# Designing a minibinder for a C2 domain-containing protein

The target is a C2 domain-containing protein from Mesangiospermae.

Target sequence: MSTMAGIQGQILEVTVVGCQKLKDTEWFSRQDPYVVLEYSGTRHRTRTCTDGGKNAVFQEKFMFTLLEGLRDLKVAVWNSNTLSTDDFIGNATIQLQKVLSQGYDDCTWTLQTKTGRFAGEVRLILHYAGAKVKPRLH

Starting binder sequence: NILLYHIMQYVLMFPRKMPQLYSELKNVQNKKSKSKSDRQREKELKQQIRAAKEQFERKFARGMALLKAQLANQ

The two are predicted to dock like this:
């Protein structure tokens, strides 16, 4: 906790690399996924990966302004539709403790449906320049 | 045939939804005096119609290709 003190107002960089093993929401065609990130009311969305199906590539970066009392980030993956509402695929809560202490976190996160079933995975690369040098372990 | 059923359910969505979009676009286009918000709405409707037509054509073609392959294997 002491190594993460003073994060208020500093920048968290989040790269949405891609998704894999996504739950299929369409009966016969490939779905068109996109990723939504939310932190303290700030919301960002990737471009739609047309015909991404179960595996989508984004490579998109977003910035969030950190709050001292909020150490997680919400991610959700949707299927984009044109003549009906978008389909929810799955979501995850991204714990920020590692990136805030170490400055970097490249991790694949498991997505869950509304009922808690496996919905696929999303890979995020997190950067935080404010992380202090880790104490040496002896 | 479960594949055909789902393709048909998707196909039926197009004539149910597209006339509403076309009608809304015509109403905006036929206004005698257009506000800034009217011009933005017209732009958005044109984009929405184009996107819906492109998505429909792509997904329908995929469904028909799968159905044709299924029938060829009977």
């Amino acid at each position: 906790m002491s190594t993460m003190a003073g994060i208020q107002g500093q920048i968290l960089e989040v790269t949405v690399v891609g998704c894999q093993k996504l739950k299929d929401t369409e009966w016969f065609s490939r779905q068109d996924p996109y990723v939504v990130l939310e932190y303290s009311g700030t919301r960002h969305r990737t471009r739609t990966c047309t015909d991404g199906g179960k595996n989508a590539v984004f490579q998109e970066k977003f910035m969030f302004t950190l709050l001292e009392g909020l150490r997680d980030l919400k991610v959700a993956v949707w299927n984009s539709n044109t003549l009906s509402t978008d389909d929810f695929i799955g979501n995850a809560t991204i714990q920020l403790q590692k990136v805030l202490s170490q400055g970097y976190d490249d991790c694949t996160w498991t997505l869950q449906t509304k009922t808690g079933r496996f919905a696929g995975e999303v890979r995020l690369i997190l950067h935080y320049a404010g992380a202090k040098v880790k104490p040496r372990l002896h | 045939n479960i594949l055909l059923y789902h393709i048909m359910q998707y196909v039926l969505m197009f004539p149910r939804k597209m006339p509403q979009l076309y009608s809304e676009l015509k109403n905006v286009q036929n206004k005698k005096s257009k506000s800034k918000s009217d011009r933005q709405r017209e732009k958005e409707l044109k984009q929405q119609i184009r996107a819906a037509k492109e998505q429909f054509e792509r997904k329908f073609a995929r469904g028909m290709a799968l159905l044709k392959a299924q029938l060829a294997n009977q």

All structures here are predicted, and every binding outcome is computed from them rather than measured.

## Helix 2 and the target's loops

Trial 1 changes alanine 52 to glutamate and leucine 66 to phenylalanine, both in helix 2 of the binder. The variant looks like a far worse binder in prediction than the reference, the best design so far, which here is the starting sequence. In the reference, Ala52 rests against the target's Leu83 and Leu66 against its Phe28. The variant cannot be placed on the target with confidence. A charge beside Leu83 or a bulkier group beside Phe28 could be responsible, but the trial does not separate them.

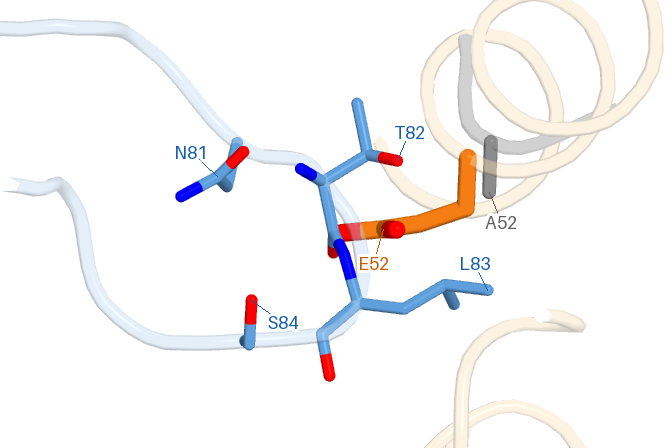
Alanine 52 to glutamate, with the variant laid onto the earlier design's pose near target Asn81, Thr82, Leu83 and Ser84; the old side chain is gray, the new one orange and the target's residues blue. Here and below, any dashes link polar atoms that lie close in one sampled model; the text goes by what most predictions agree on, which may be fewer bonds.

Trial 2 changes arginine 58 to histidine in helix 2. Predicted binding falls far short of the reference. Arg58 forms salt bridges with the target's Asp32 and Asp51, whereas the variant has no reliable bound arrangement. Histidine is shorter and mostly uncharged at neutral pH, so it probably cannot serve these acidic partners.

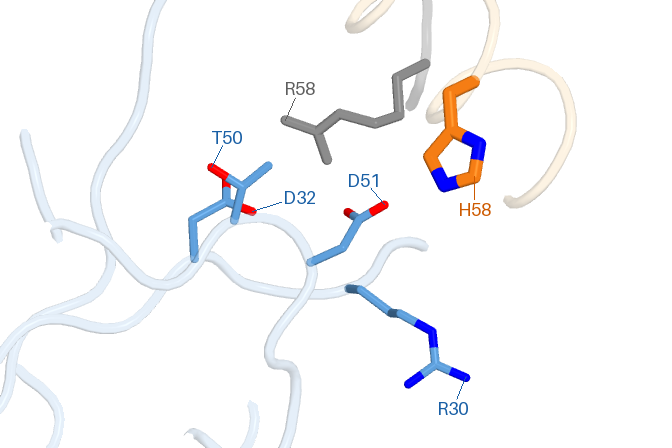
Arginine 58 to histidine, with target Arg30, Asp32, Thr50 and Asp51.

Trial 3 changes glycine 63 to asparagine, further along the same helix. With this substitution, contact with the target is expected to weaken sharply. Gly63 only grazes the target's Phe28, and the variant's position on the target is uncertain. Having no side chain, glycine may leave room that the aromatic ring needs.

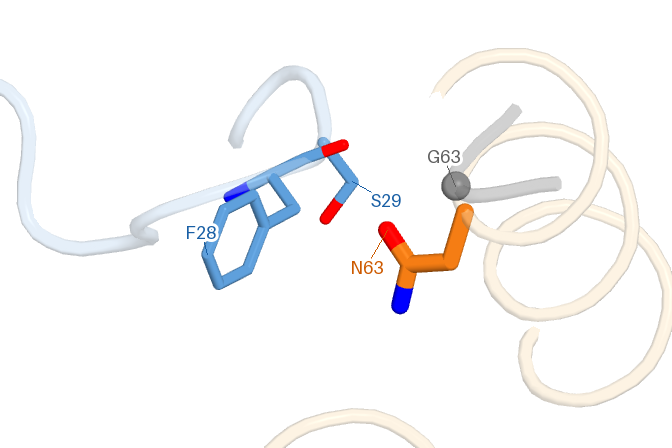
Glycine 63 to asparagine, with target Phe28 and Ser29.

Trial 4 combines leucine 3 to valine in helix 1 with alanine 52 to leucine in helix 2. Against the reference, modelled binding is much weaker. Leu3 ordinarily lies against the target's Phe28 and Ala52 against its Leu83, but no dependable complex emerges for the variant. Valine may reach too little, or leucine may take up too much room; either or both could matter.

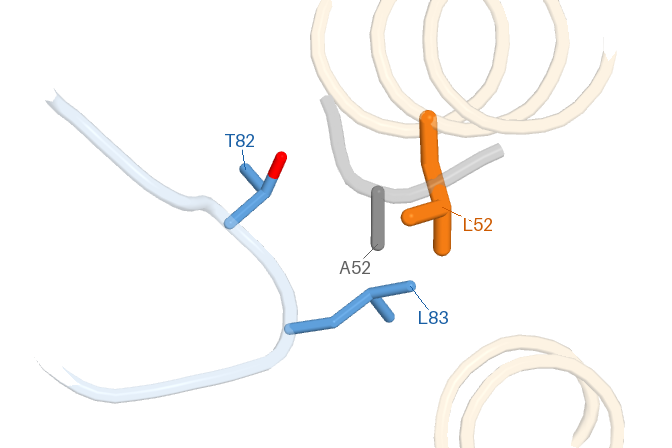
Alanine 52 to leucine, with target Thr82 and Leu83.

## Helix 1 and the contacts around Phe28 and Leu83

Trial 5 changes proline 15 to isoleucine and proline 19 to alanine, both in helix 1. Binding is predicted to go up, and this variant becomes the reference. Neither position keeps steady contact with the target, before or after. Elsewhere, the binder's His6 gains packing on the target's Phe28, and its Tyr10 on Leu83. Meanwhile Ala52 leaves the target's Leu83, Gln55 loses a hydrogen bond to the Ser80 backbone, and Arg58 stops packing on Asp51.

Proline lacks the backbone amide hydrogen that a helix uses for hydrogen bonding. Replacing these prolines may therefore let helix 1 settle better against the target, although neither substitution can be credited alone.

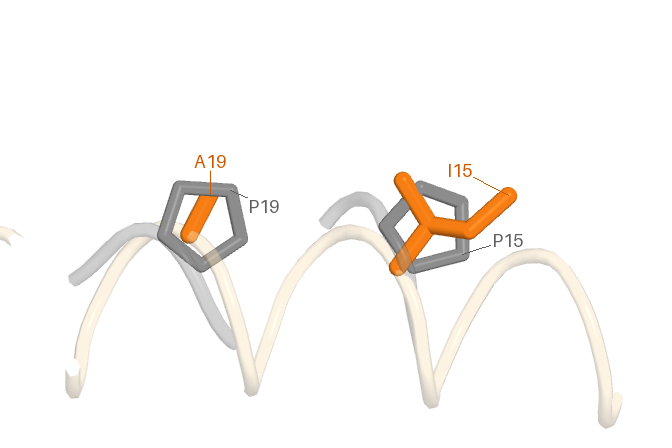
Proline 15 to isoleucine and proline 19 to alanine, with no target residue close enough to draw.

Trial 6 pairs isoleucine 7 to lysine in helix 1 with arginine 62 to methionine in helix 2. In the model, this looks like a much poorer binder than the reference. Lys7 still touches the target's Phe28, as Ile7 does, but the binder's neighbouring His6 loses that ring. Met62 keeps the packing on the target's Ser29 and Arg30, adds Asp51, and removes a positive charge from beside Arg30. That apparent relief does not rescue the pair. Lysine's charge may suit Phe28 poorly, but the effects are not isolated.

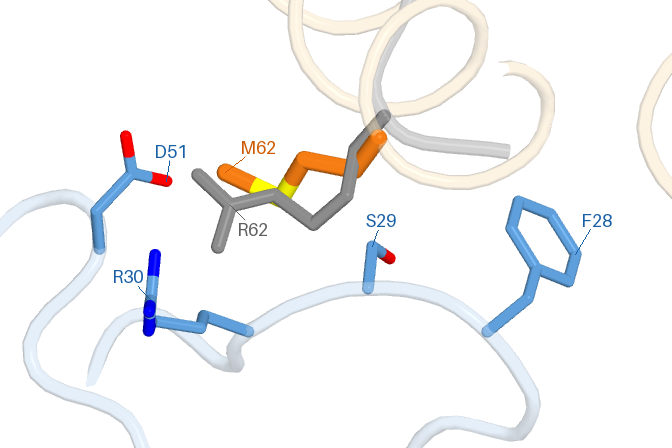
Arginine 62 to methionine, with target Phe28, Ser29, Arg30 and Asp51.

Trial 7 changes phenylalanine 14 to histidine in helix 1. The variant's computed binding underperforms the reference. Phe14 packs against the target's Leu83, which His14 hardly reaches. The binder's His6 also loses the target's Phe28, while Arg58 regains packing on Asp51. A smaller, more polar ring is probably a poorer cover for leucine's hydrocarbon side chain.

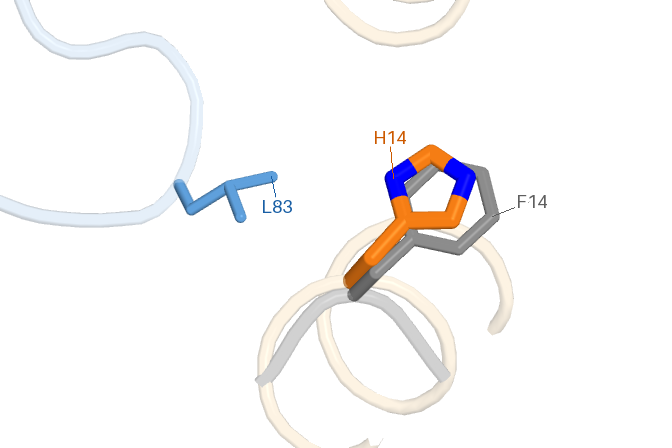
Phenylalanine 14 to histidine, with target Leu83.

## Around Asp32 and the aromatic loop

Trial 8 changes lysine 59 to arginine in helix 2. Contact with the target is predicted to strengthen, and the substitution joins Ile15 and Ala19 in the new reference. Both side chains form salt bridges with the target's Glu26 and Asp32 and pack on Ser29. Arginine gives up lysine's hydrogen bond to the Arg30 backbone but gains bonds to Asn79, Asn81 and the Ser80 backbone. The binder's Gln55 also recovers its bond to that backbone and packs on Asn81.

Arginine's broad guanidinium group donates hydrogen bonds in several directions. The likely advantage is that it keeps the charge pairing while also engaging a second stretch of the target.

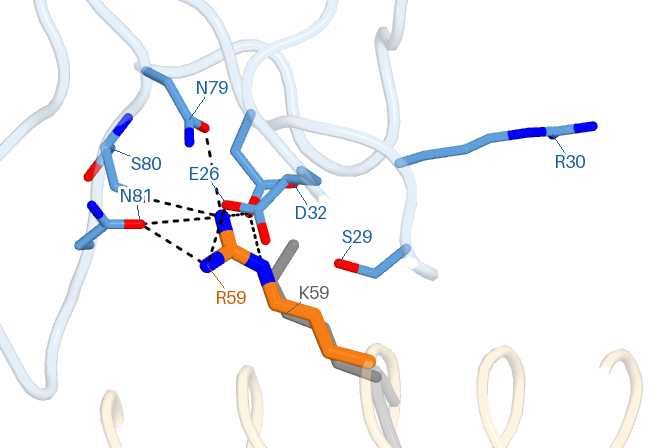
Lysine 59 to arginine, with target Glu26, Ser29, Arg30, Asp32, Asn79, Ser80 and Asn81.

Trial 9 changes phenylalanine 60 to leucine in helix 2. Compared with the reference, predicted binding is about equivalent, so Phe60 stays. Although it adjoins Arg59, neither side chain here makes lasting contact with the target. Successive residues of a helix point in different directions, which probably explains the tolerance.

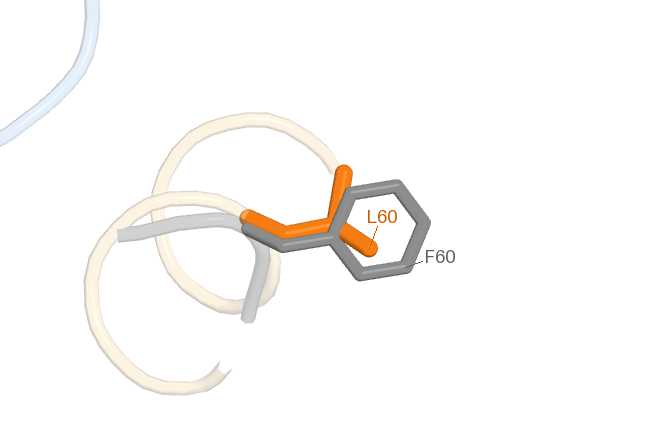
Phenylalanine 60 to leucine, with no target residue close enough to draw.

Trial 10 combines leucine 3 to valine in helix 1 with glycine 63 to leucine in helix 2. Binding is expected to go down steeply. Leu63 packs on the target's Phe28, which glycine only skims, but Val3 retains little of Leu3's contact with the ring. The binder's Ile7 and Tyr10 lose it too. The added bulk may crowd helix 1 away, consistent with the asparagine result in trial 3. However, valine 3 also appears in trial 4 and is never tested alone, so it may share the cost.

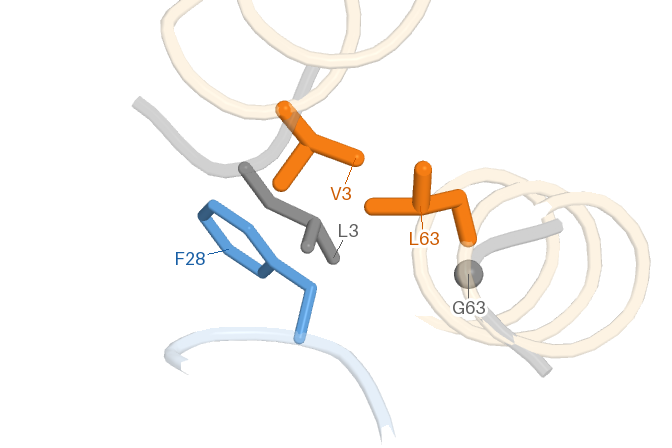
Leucine 3 to valine and glycine 63 to leucine, with target Phe28.

Trial 11 changes glutamine 55 to leucine in helix 2. The prediction makes this a far worse binder than the reference. Gln55 hydrogen-bonds to the target's Asp32 and Thr82 and to the backbone of Ser80 and Thr82. Leucine preserves the packing on Asn81 and Thr82 but makes none of those bonds. Since the two side chains are similar in size, the polar amide appears to be what this site needs.

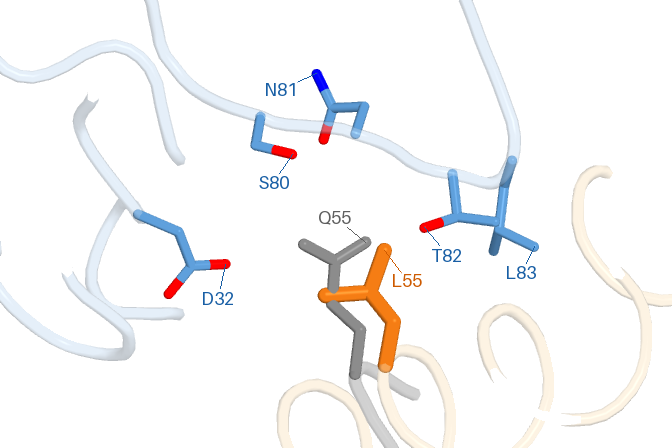
Glutamine 55 to leucine, with target Asp32, Ser80, Asn81, Thr82 and Leu83.

Trial 12 changes histidine 6 to arginine in helix 1. Modelled binding parallels the reference, and His6 is retained. Both residues pack against the target's Trp27 and Phe28. Each has a flat group that can lie against an aromatic ring, which may be why they are interchangeable here.

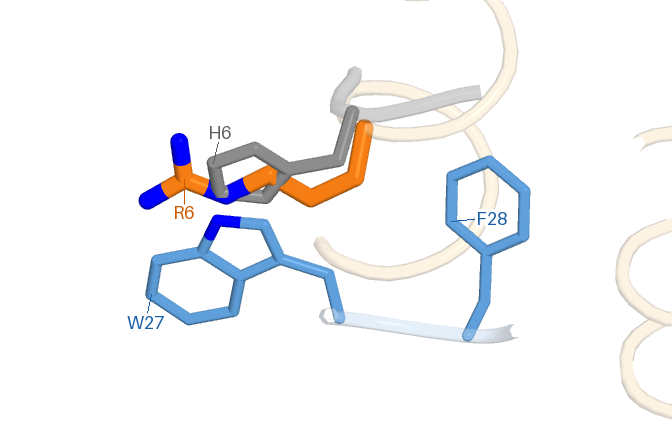
Histidine 6 to arginine, with target Trp27 and Phe28.

Trial 13 changes arginine 59 to tyrosine in helix 2. Under this substitution, the predicted interaction weakens greatly. Arg59 links the target's Glu26 and Asp32 to Asn79, Ser80 and Asn81, and without it no trustworthy bound structure is obtained. Tyrosine is rigid and neutral. Lysine and arginine both support a modelled complex, suggesting that this position needs a flexible, positively charged side chain.

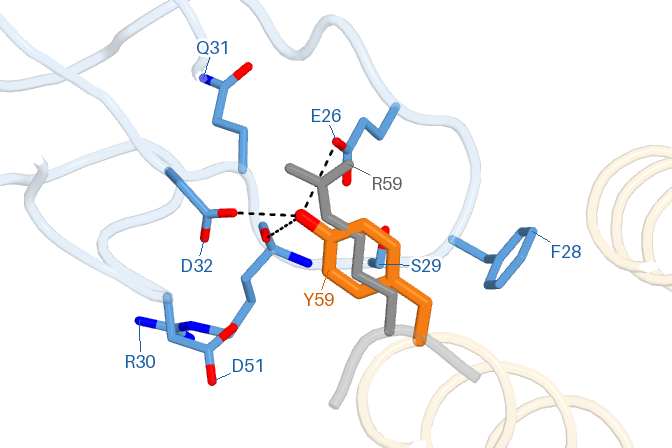
Arginine 59 to tyrosine, with target Glu26, Phe28, Ser29, Arg30, Gln31, Asp32 and Asp51.

## Along the two helices

Trial 14 changes lysine 36 to methionine and glutamate 42 to alanine, both in helix 2. Against the reference, computed binding is much the same, and the pair is not kept. Neither position steadily touches the target in either design, so these charges probably contribute little to recognition.

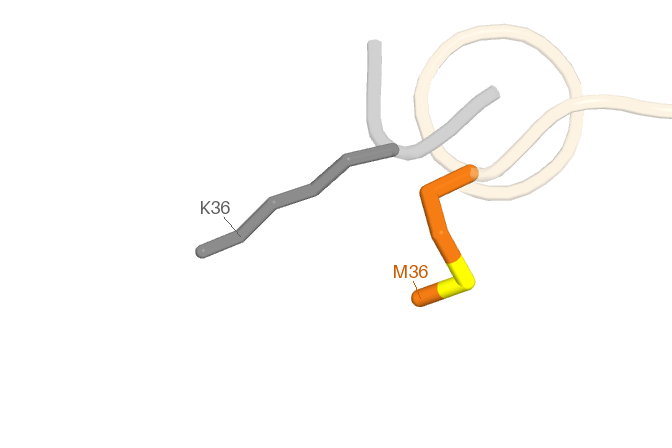
Lysine 36 to methionine, with no target residue close enough to draw.

Trial 15 changes the binder's glutamine 29 to lysine in helix 1 and serine 37 to threonine in helix 2. Binding is predicted to stay flat, and the reference stands. The old and new side chains all lack persistent target contacts. The binder's Arg62 stops packing on the target's Arg30, with no evident cost.

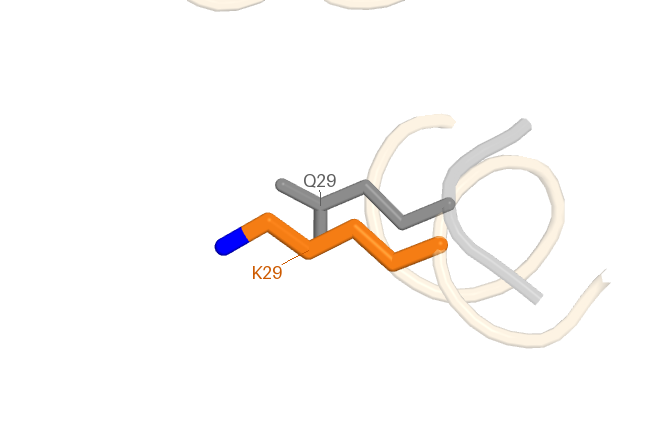
Glutamine 29 to lysine, with no target residue close enough to draw.

Trial 16 changes glutamate 57 to arginine in helix 2. The variant is modelled as neither a better nor a worse binder, so Glu57 remains. Neither residue engages the target consistently. Added positive charge seems to bring no benefit without an acidic partner to pair with.

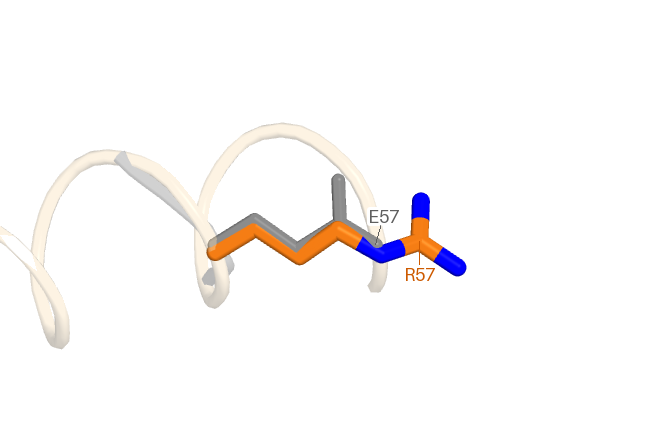
Glutamate 57 to arginine, with no target residue close enough to draw.

Trial 17 changes serine 37 to threonine alone. Its predicted binding matches the reference, which is again retained. Neither of these small hydroxyl-bearing residues in helix 2 holds a contact with the target, in agreement with trial 15.

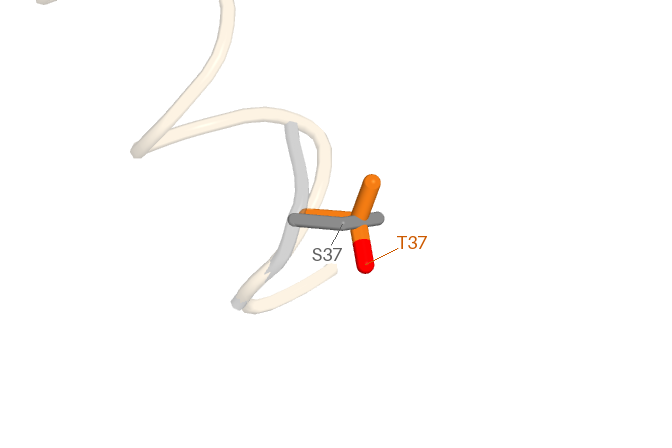
Serine 37 to threonine, with no target residue close enough to draw.

## What the target asks of a binder

The best design is the variant from trial 8, carrying proline 15 to isoleucine, proline 19 to alanine and lysine 59 to arginine. Its interface is modelled with confidence, and its predicted binding is far better than that of the starting design.

Final binder sequence: NILLYHIMQYVLMFIRKMAQLYSELKNVQNKKSKSKSDRQREKELKQQIRAAKEQFERRFARGMALLKAQLANQ

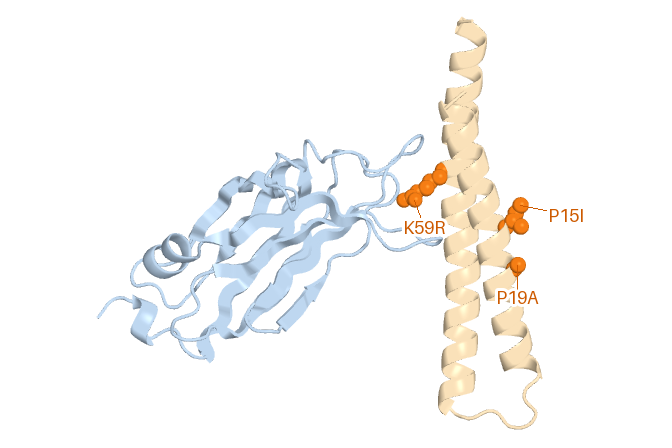
The whole final complex, with the target pale blue, the binder pale orange and side chains that differ from the start as orange spheres.

The site consists almost entirely of target loops. For its hydrophobic part, the predictions favor largely nonpolar packing: binder Leu3, Ile7, Tyr10 and Leu66 on the target's Phe28, and Tyr10, Met13, Phe14 and the chain of Lys17 on its Leu83. Position 6, against Trp27 and Phe28, accepts histidine or arginine. Position 14 prefers phenylalanine to histidine, and position 63 appears best left as glycine.

For the polar part, the predictions favor glutamine at 55 to hydrogen-bond with the target's Asp32, Ser80 and Thr82, and arginine at 58 to pair with Asp51. Arginine at 59 joins the acidic Glu26 and Asp32 to the stretch from Asn79 to Asn81. Replacing the helix 1 prolines together also helps, whereas the other substitutions outside the contact surface change little. The predictions argue against removing the positive charge at 58 or 59, trading the amide at 55 for a hydrocarbon, or adding bulk at 63 beside the target's Phe28.